Designing a nanobody against a DUF3630 domain-containing protein

The surface this nanobody covers runs from a short helix near the target's N-terminus across several strands and their connecting loops, mixing exposed aromatic rings with acidic and polar side chains. The target is a DUF3630 domain-containing protein from Chitinophagaceae, and the sequence may represent just one domain.

Target sequence: MKPFEYSTFTETVISEDGNLQDFYRLANVLSKTRHVHLMSKEDDAIVVEWHYKYRGDALSLQYSVYNGVTLLYNGKDKKNADKIAGRLRNG

Starting nanobody: EVQLVESGGGQVETGGSLRLSCQASGSTSSIYMMAWFRQRPGKEREFVATIYIGSGRTTYGSSVKGRFTISRDNAKSTVYLQMNSLKPEDTAVYYCYAKSLGSSSWGQGTQVTVSS

In silico complex, binder last:
């Protein structure tokens, strides 16, 4: 049995009330962000996620009706998540 | 690959409590979110609660907010659903869901029956 703690991602709320249209707008902002590269898209019955690389680290934008729009980041420098989140909230 | 095993379902009277468990095994280090859904008789599967494994942030469906609590024990790769003040309309099969980047897994479900 492996503990959860080895797989933790930074989760940053971008828009708690966000809808799918907000998700696509924000996903496009990410796609045009310096050093951010779209890698794949996932759409299942629960979530819509676009998966990116940001300077080699995994970065994803998630939408669900339950959680709104959330940014997921698994790189070592947590300031990178804050920087991207700031751009998404202001941009 | 992730496997999910639910337990803790059963029969309980209106106003009673139950605690469901969902233990994850396999590639559990890749899971970033877990959730509970339920399917009431004749209804589509509906959202109950989510928890983000890293932060512990939770979100609840409106019909259960204030009565149900999702929690996690990261050392045991387990999430729980504490269900209080149960009502007949909470009768359903409860499903555990785990989300990783690029994949997801469902448990087989556990029956909860709330009698009047």
């Amino acid at each position: 049995m492996k503990p959860f703690e080895y797989s933790t991602f930074t989760e940053t709320v971008i828009s708690e009330d966000g809808n799918l249209q907000d998700f696509y707008r924000l996903a496009n902002v990410l796609s045009k962000t310096r050093h951010v590269h779209l890698m794949s898209k996932e759409d299942d019955a629960i979530v819509v996620e676009w998966h990116y690389k940001y300077r080699g680290d995994a970065l994803s934008l998630q939408y669900s009706v339950y959680n709104g729009v959330t940014l997921l980041y698994n790189g070592k420098d947590k300031k990178n998540a804050d920087k991207i989140a700031g751009r998404l909230r202001n941009g | 690959e992730v496997q999910l095993v639910e337990s803790g379902g059963g029969q309980v009277e209106t106003g009673g409590s139950l605690r469901l468990s969902c233990q994850a095994s396999g590639s559990t280090s890749s899971i970033y979110m877990m959730a509970w859904f339920r399917q009431r008789p004749g209804k589509e599967r509906e959202f109950v609660a989510t928890i983000y494994i890293g932060s512990g942030r939770t979100t609840y469906g409106s019909s259960v907010k204030g009565r149900f609590t999702i929690s996690r024990d990261n050392a045991k790769s387990t999430v729980y659903l504490q269900m209080n003040s149960l009502k007949p309309e909470d009768t359903a099969v409860y499903y555990c869901y785990a989300k990783s980047l690029g994949s997801s897994s469902w448990g087989q479900g556990t029956q909860v029956t709330v009698s009047s």

All structures and outcomes here are computer predictions, untested by experiment. Residues are numbered sequentially along each chain, without an antibody numbering scheme. Every substitution is in the nanobody, and target residues are identified as such. Each mutant is made from, and compared with, the working design, meaning the best so far.

Q: What happens with Y32W and M34I in CDR1, I53H in CDR2 and Y97R in CDR3?

A: The mutant scores far below the starting design and is dropped. W32 still rests against target F9 and L72 but lacks the tyrosine's hydrogen bonds to target E49 and Q62. R97 forms a salt bridge with target D44 while giving up packing against target I46. These losses may outweigh the new charge pair, though no substitution is tested alone.

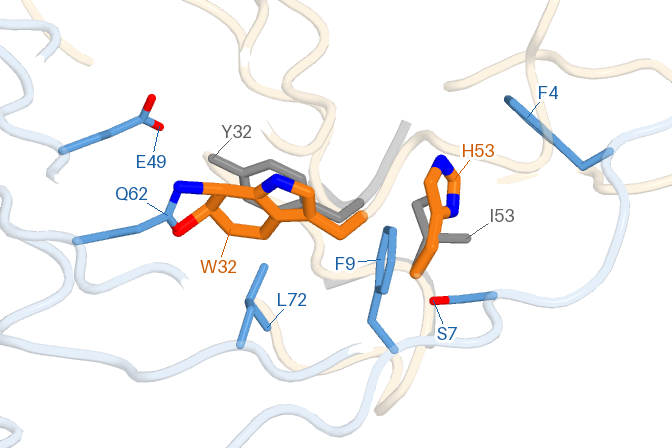
Y32W and I53H near target F4, S7, F9, E49, Q62 and L72, with old side chains gray, new ones orange and target residues blue. The close-ups each come from a single predicted structure, whose polar contacts are dashed; the text goes by what most predictions agree on, which may be fewer bonds.

Q: How do S30Y in CDR1 and R57F in CDR2 fare?

A: They are predicted to impair binding. Y30, like the serine, only grazes target F9. F57 keeps contact with target V13 and reaches target E16, an acid that probably suits arginine better. Hydrogen bonds from Y32 to target Q62 and from T59 to target N67 also disappear.

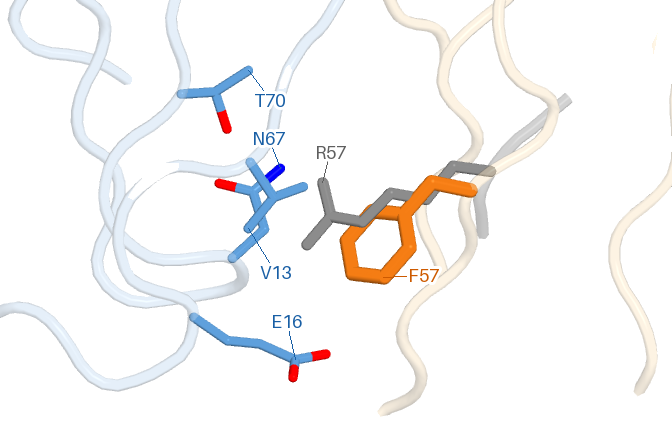
R57F with target V13, E16, N67 and T70.

Q: What about T28D and I31L, both in CDR1?

A: The pair is predicted to be neutral and is not kept. D28 loses the threonine's hydrogen bond to the backbone of target K2. L31 and V2 settle against target F4 as M34 and I53 leave it, so gains and losses may cancel.

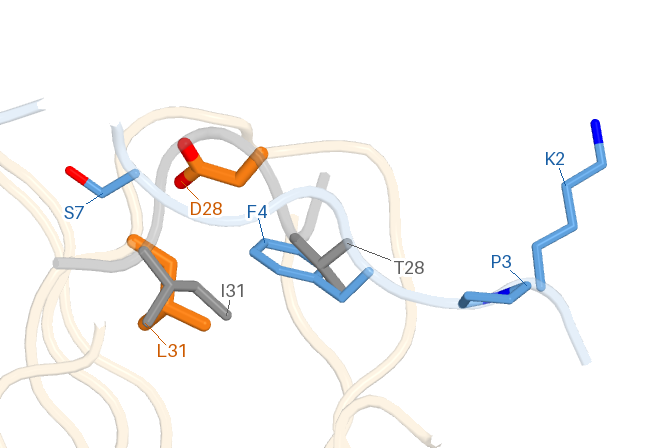
I31L and T28D with target K2, P3, F4 and S7.

Q: What comes of T28V, M33F and M34V in CDR1, with G54R in CDR2?

A: The mutant scores about level with the working design, which stays. V28 preserves packing on target F4, V34 loses it, and F33 makes little contact. Positions 28 and 54 give up hydrogen bonds to target K2 and E11 respectively, suggesting that neither bond is essential.

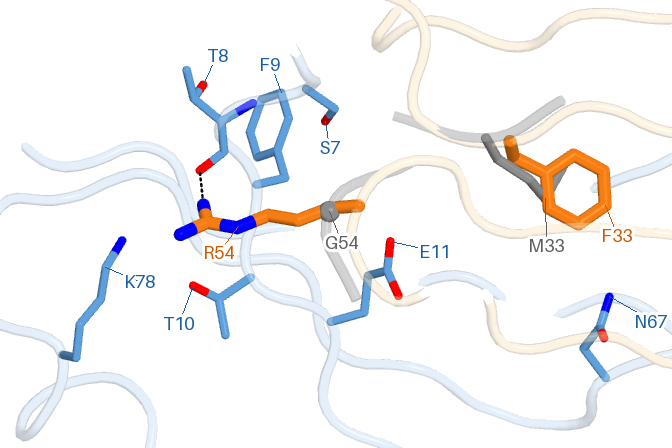
G54R and M33F with target S7 through E11, N67 and K78.

Q: Suppose CDR1 takes I31M and Y32R while CDR2 takes T50S and Y52N?

A: This is predicted to be deleterious. R32 gains a salt bridge with target E49 but no longer lies against target F9. The smaller N52 holds target E11 without the tyrosine's bonds to target Q62 and N67, and S50 loses its own bond to target N67. The new polar contacts seem a poor trade for two aromatic rings.

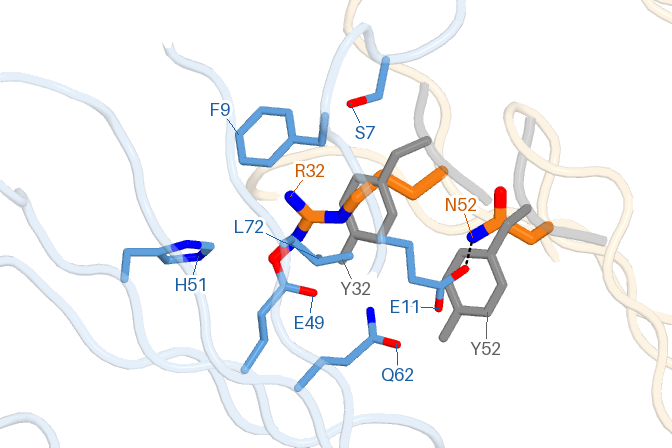
Y32R and Y52N with target F9, E11, E49, Q62 and L72.

Q: What does R57F do alongside S103R in CDR3?

A: The mutant scores below the working design. F57 again lies against target V13 and E16. R103 finds no lasting partner, and K99 loses its salt bridge with target E42. Both mutants carrying R57F fall short, which casts suspicion on it without isolating it.

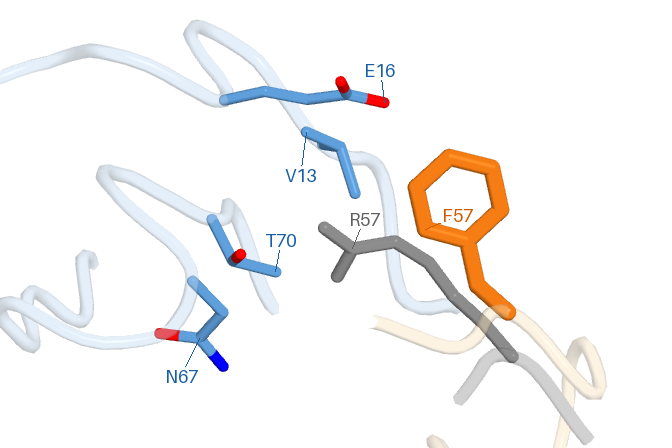
R57F beside target V13, E16, N67 and T70.

Q: How does a mutant spanning all three loops behave, with T28K, I53V, K99H and S100H?

A: It is predicted to impair binding. K99 forms salt bridges with target E42 and E49, whereas the shorter, mostly uncharged histidine makes hydrogen bonds to target D44 and E49. Losing charge at this acidic patch is a plausible cause. Positions 28 and 53 also release target F4, and H100 adds no stable contact.

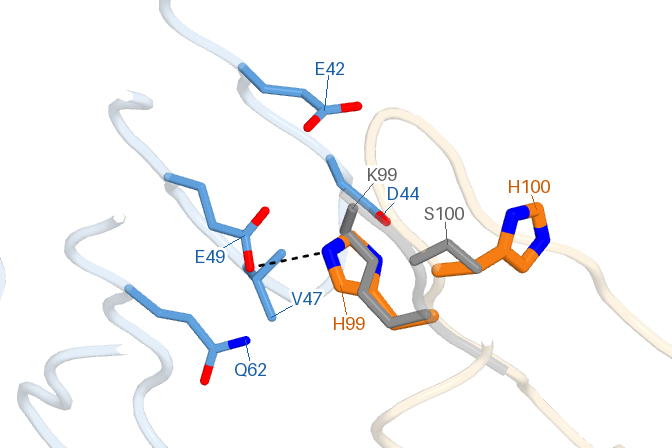
K99H and S100H with target E42, D44, V47, E49 and Q62.

Q: What follows from T28L and M34V in CDR1?

A: They are predicted to improve binding, and this mutant becomes the working design. L28 only brushes target K2 and F4, where threonine makes a hydrogen bond and a packing contact, and V34 no longer reaches target F4. These contacts do not explain the gain.

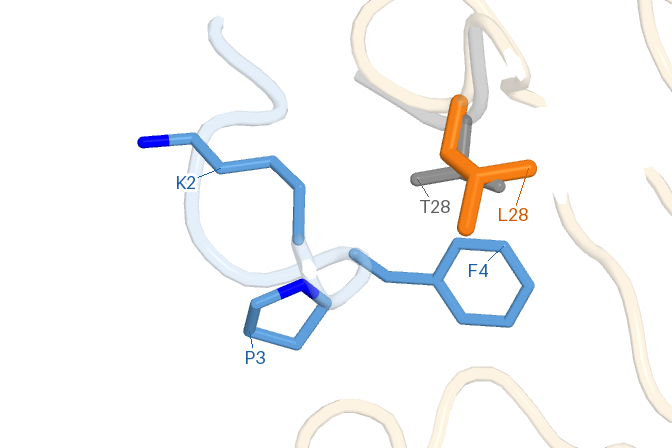
T28L with target K2, P3 and F4.

Q: What if L28T restores the threonine, together with Y52W and G54R in CDR2 and L101P in CDR3?

A: The set is predicted to be beneficial, and all four are carried forward. T28 regains its contacts. W52 trades hydrogen bonds for broader packing that takes in target T70 and L72. R54 bonds to the backbone of target S7 and leans on target T10, while P101 keeps target F9 but leaves target H51. The wider coverage may help, but credit cannot be divided.

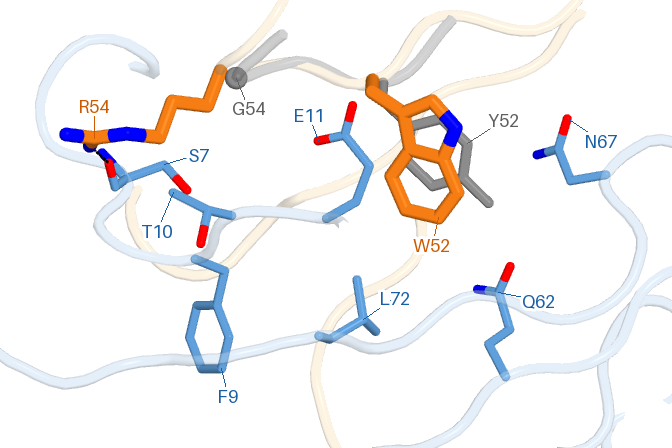
Y52W and G54R with target S7, T10, E11, Q62, N67 and L72.

Q: How does CDR2 respond to T50S, R54L, S55K and R57K?

A: The mutant scores far below the working design. It has no reliable modelled placement, so its contacts are unknown. In the working design, S55 hydrogen-bonds to target E11, R57 forms a salt bridge with the same acid, and R54 bonds to target S7. Disturbing all three may unseat the loop.

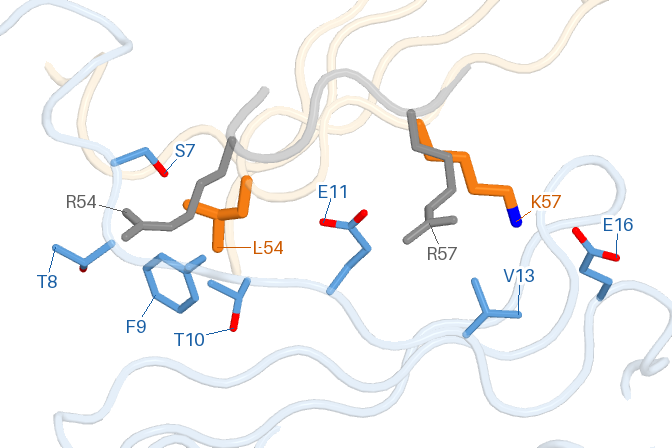
R54L and R57K laid onto the earlier design's pose, near target S7 through E11, V13 and E16.

Q: What results from the reversal W52Y, paired with S103I in CDR3?

A: This mutant scores above the working design and replaces it. Y52 packs against target E11, N67 and T70 and hydrogen-bonds to target Q62, N67 and T70. T50 recovers its bond to target N67, and the backbones of R54 and S55 bond to target E11, although R57 loses its salt bridge. Since I103 gives up a backbone bond to target E42, the tyrosine, with its hydroxyl among polar partners, looks the likelier contributor.

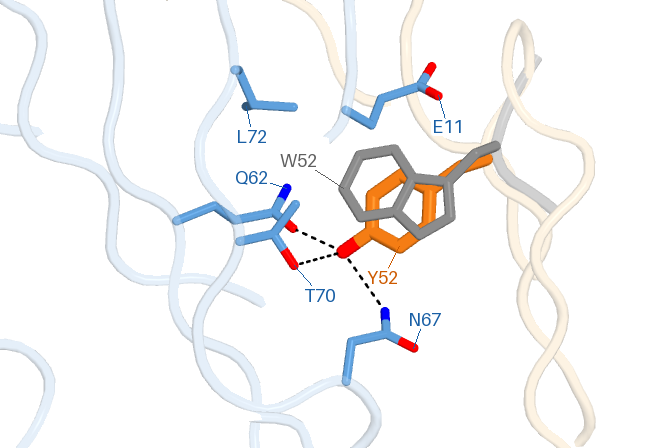
W52Y with target E11, Q62, N67, T70 and L72.

Q: What is the effect of S55K in CDR2 with Y97I in CDR3?

A: It is predicted to be strongly deleterious, and the nanobody cannot be placed with confidence. The small S55 holds target E11 through both backbone and side chain, while Y97 bonds to target D44 and rests on target I46. Lysine may be too long for the first role, and isoleucine has no hydroxyl for the second.

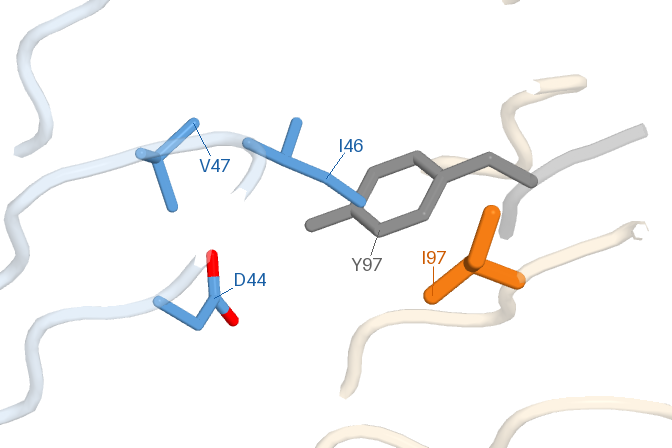
Y97I with target D44, I46 and V47.

Q: And I31M in CDR1 with S55R in CDR2?

A: These are predicted to impair binding. M31 loses the isoleucine's contacts with target F4 and S7. R55 reaches target E16 for a salt bridge and target N67 for a hydrogen bond, but forfeits both bonds to target E11. The longer reach apparently fails to repay these losses.

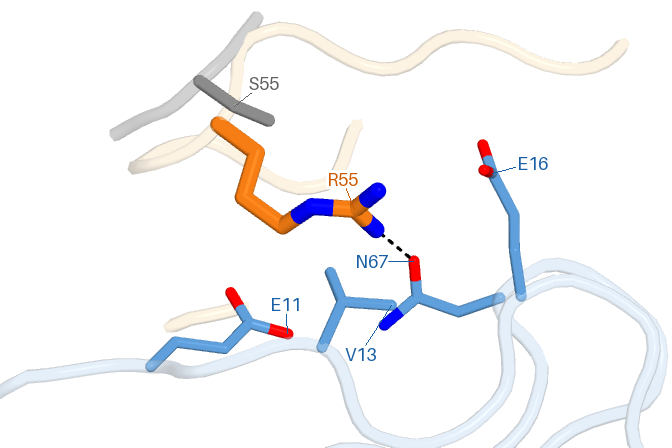
S55R with target E11, V13, E16 and N67, the old binder laid onto the new pose.

Q: Where do T50L in CDR2 and G102R in CDR3 leave the design?

A: The mutant scores far below the working design. L50 touches target N67 but cannot hydrogen-bond through its side chain as threonine does. R102 loses the glycine's backbone bond to target E42 and forms no salt bridge in return. Glycine may permit a backbone shape that arginine resists.

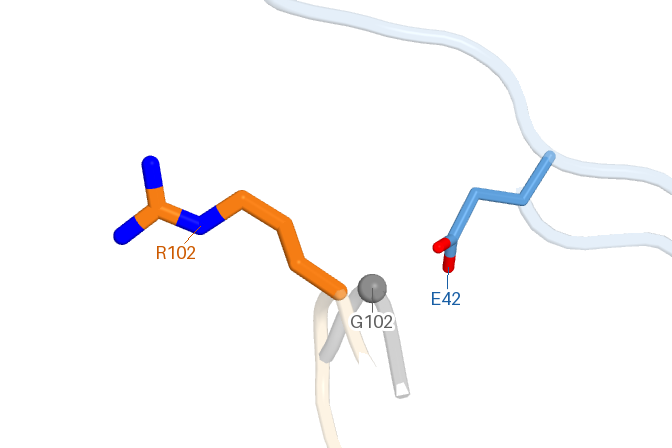
G102R with target E42.

Q: What happens when S29K in CDR1 joins Y52V, S55Y and R57N in CDR2?

A: Binding is predicted to be greatly impaired, with no trustworthy pose to inspect. The replaced residues contact target Y6, E11, V13, Q62, N67 and T70. Valine cannot reproduce the hydrogen bonds of the Y52 side chain, which is one possible cause among several.

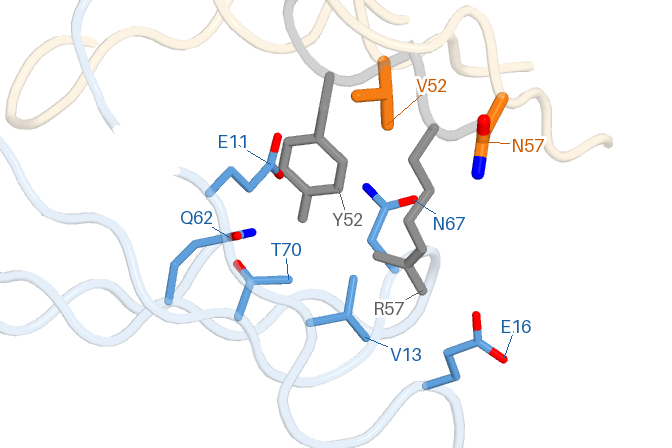
Y52V and R57N with target E11, V13, E16, Q62, N67 and T70.

Q: How do I31W, Y52K, R54K and Y97F, spread over the three loops, compare?

A: They are predicted to be strongly deleterious. K52 forms a salt bridge with target E11 but abandons the bonds to target Q62, N67 and T70. F97 still lies on target I46 but, lacking a hydroxyl, loses target D44. W31 and K54 stay in contact while dropping backbone bonds to target S7 and E11 respectively. The lost hydrogen bonds probably add up.

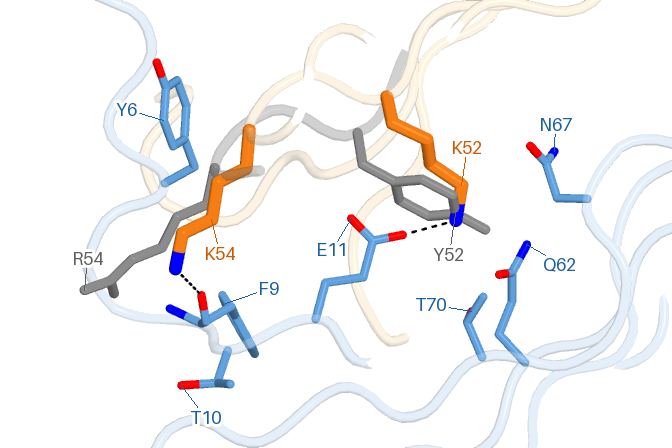
Y52K and R54K with target Y6, F9, E11, Q62, N67 and T70.

Q: What about I31V and M33E in CDR1, Y52F in CDR2 and S100P in CDR3?

A: This mutant scores far below the working design. V31 and P100 change their contacts little. F52 keeps much of the ring's packing but none of the hydroxyl's bonds. E33 takes up bonds to target Q62 and N67, yet T50 loses target N67 and the backbones of R54 and S55 release target E11. The glutamate seems unable to stand in for that network.

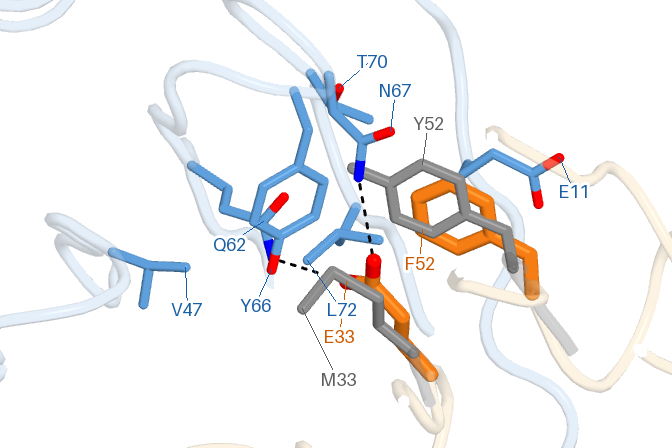
Y52F and M33E with target E11, V47, Q62, Y66, N67 and T70.

Q: What do the neighbouring CDR1 substitutions Y32R and M33T produce?

A: They are predicted to impair binding severely, leaving the pose uncertain. M33 has only marginal contact, whereas Y32 packs against target F9, E49 and L72 and hydrogen-bonds to that glutamate. Losing the tyrosine is the more evident explanation, though M33 could help shape the loop.

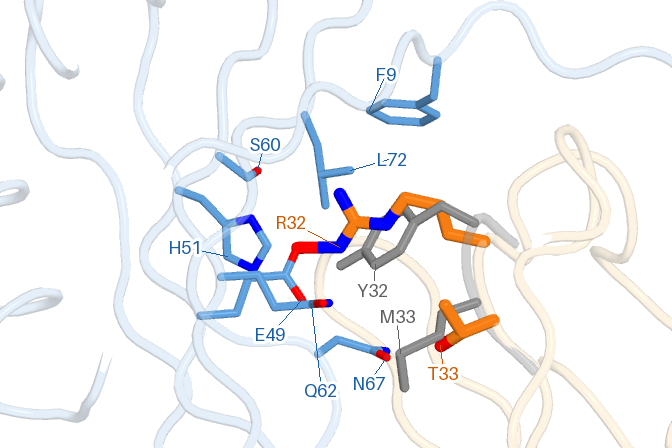
Y32R and M33T with target F9, E49, H51, Q62, N67 and L72.

The best design overall is the one reached with W52Y and S103I. It differs from the start by M34V, G54R, L101P and S103I, scores far above it, and has a confidently predicted interface.

Final nanobody: EVQLVESGGGQVETGGSLRLSCQASGSTSSIYMVAWFRQRPGKEREFVATIYIRSGRTTYGSSVKGRFTISRDNAKSTVYLQMNSLKPEDTAVYYCYAKSPGISSWGQGTQVTVSS

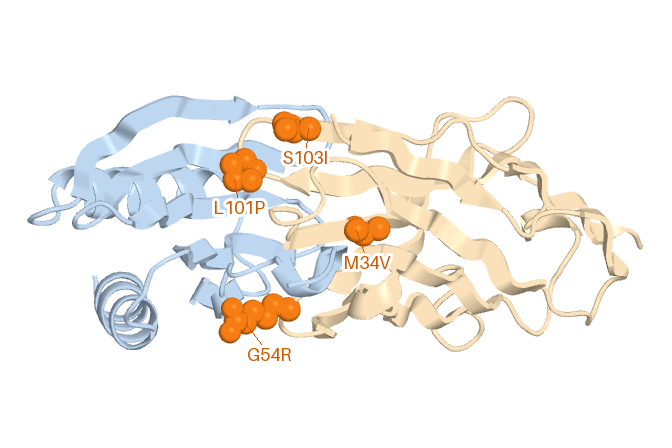
The final complex, with the target pale blue, the binder pale orange and side chains that differ from the start as orange spheres.

The predictions favor tyrosines that both pack and hydrogen-bond: Y32 at target F9, E49 and L72, Y52 at target Q62, N67 and T70, and Y97 at target D44 and I46. Tryptophan also appears workable at position 52. They favor small hydroxyl side chains at T50 and S55, facing target N67 and E11, along with R57 over target V13, a positive K99 between target E42 and E49, and glycine at 102. Hydrophobic contacts complete the interface, with A24, I31, I53 and V79 around target F4, and framework residues F37, F47 and W106 covering target I46 and Y66.

Positions 28, 34 and 54 appear more forgiving. Although substitutions are only tested in groups, the predictions argue against long or bulky residues at 55, nonaromatic ones at 32 and 52, phenylalanine at 57, and removing the hydroxyl at 50 or 97. Acidic as this surface is, they do not favor adding positive charge at the expense of an established hydrogen-bond network.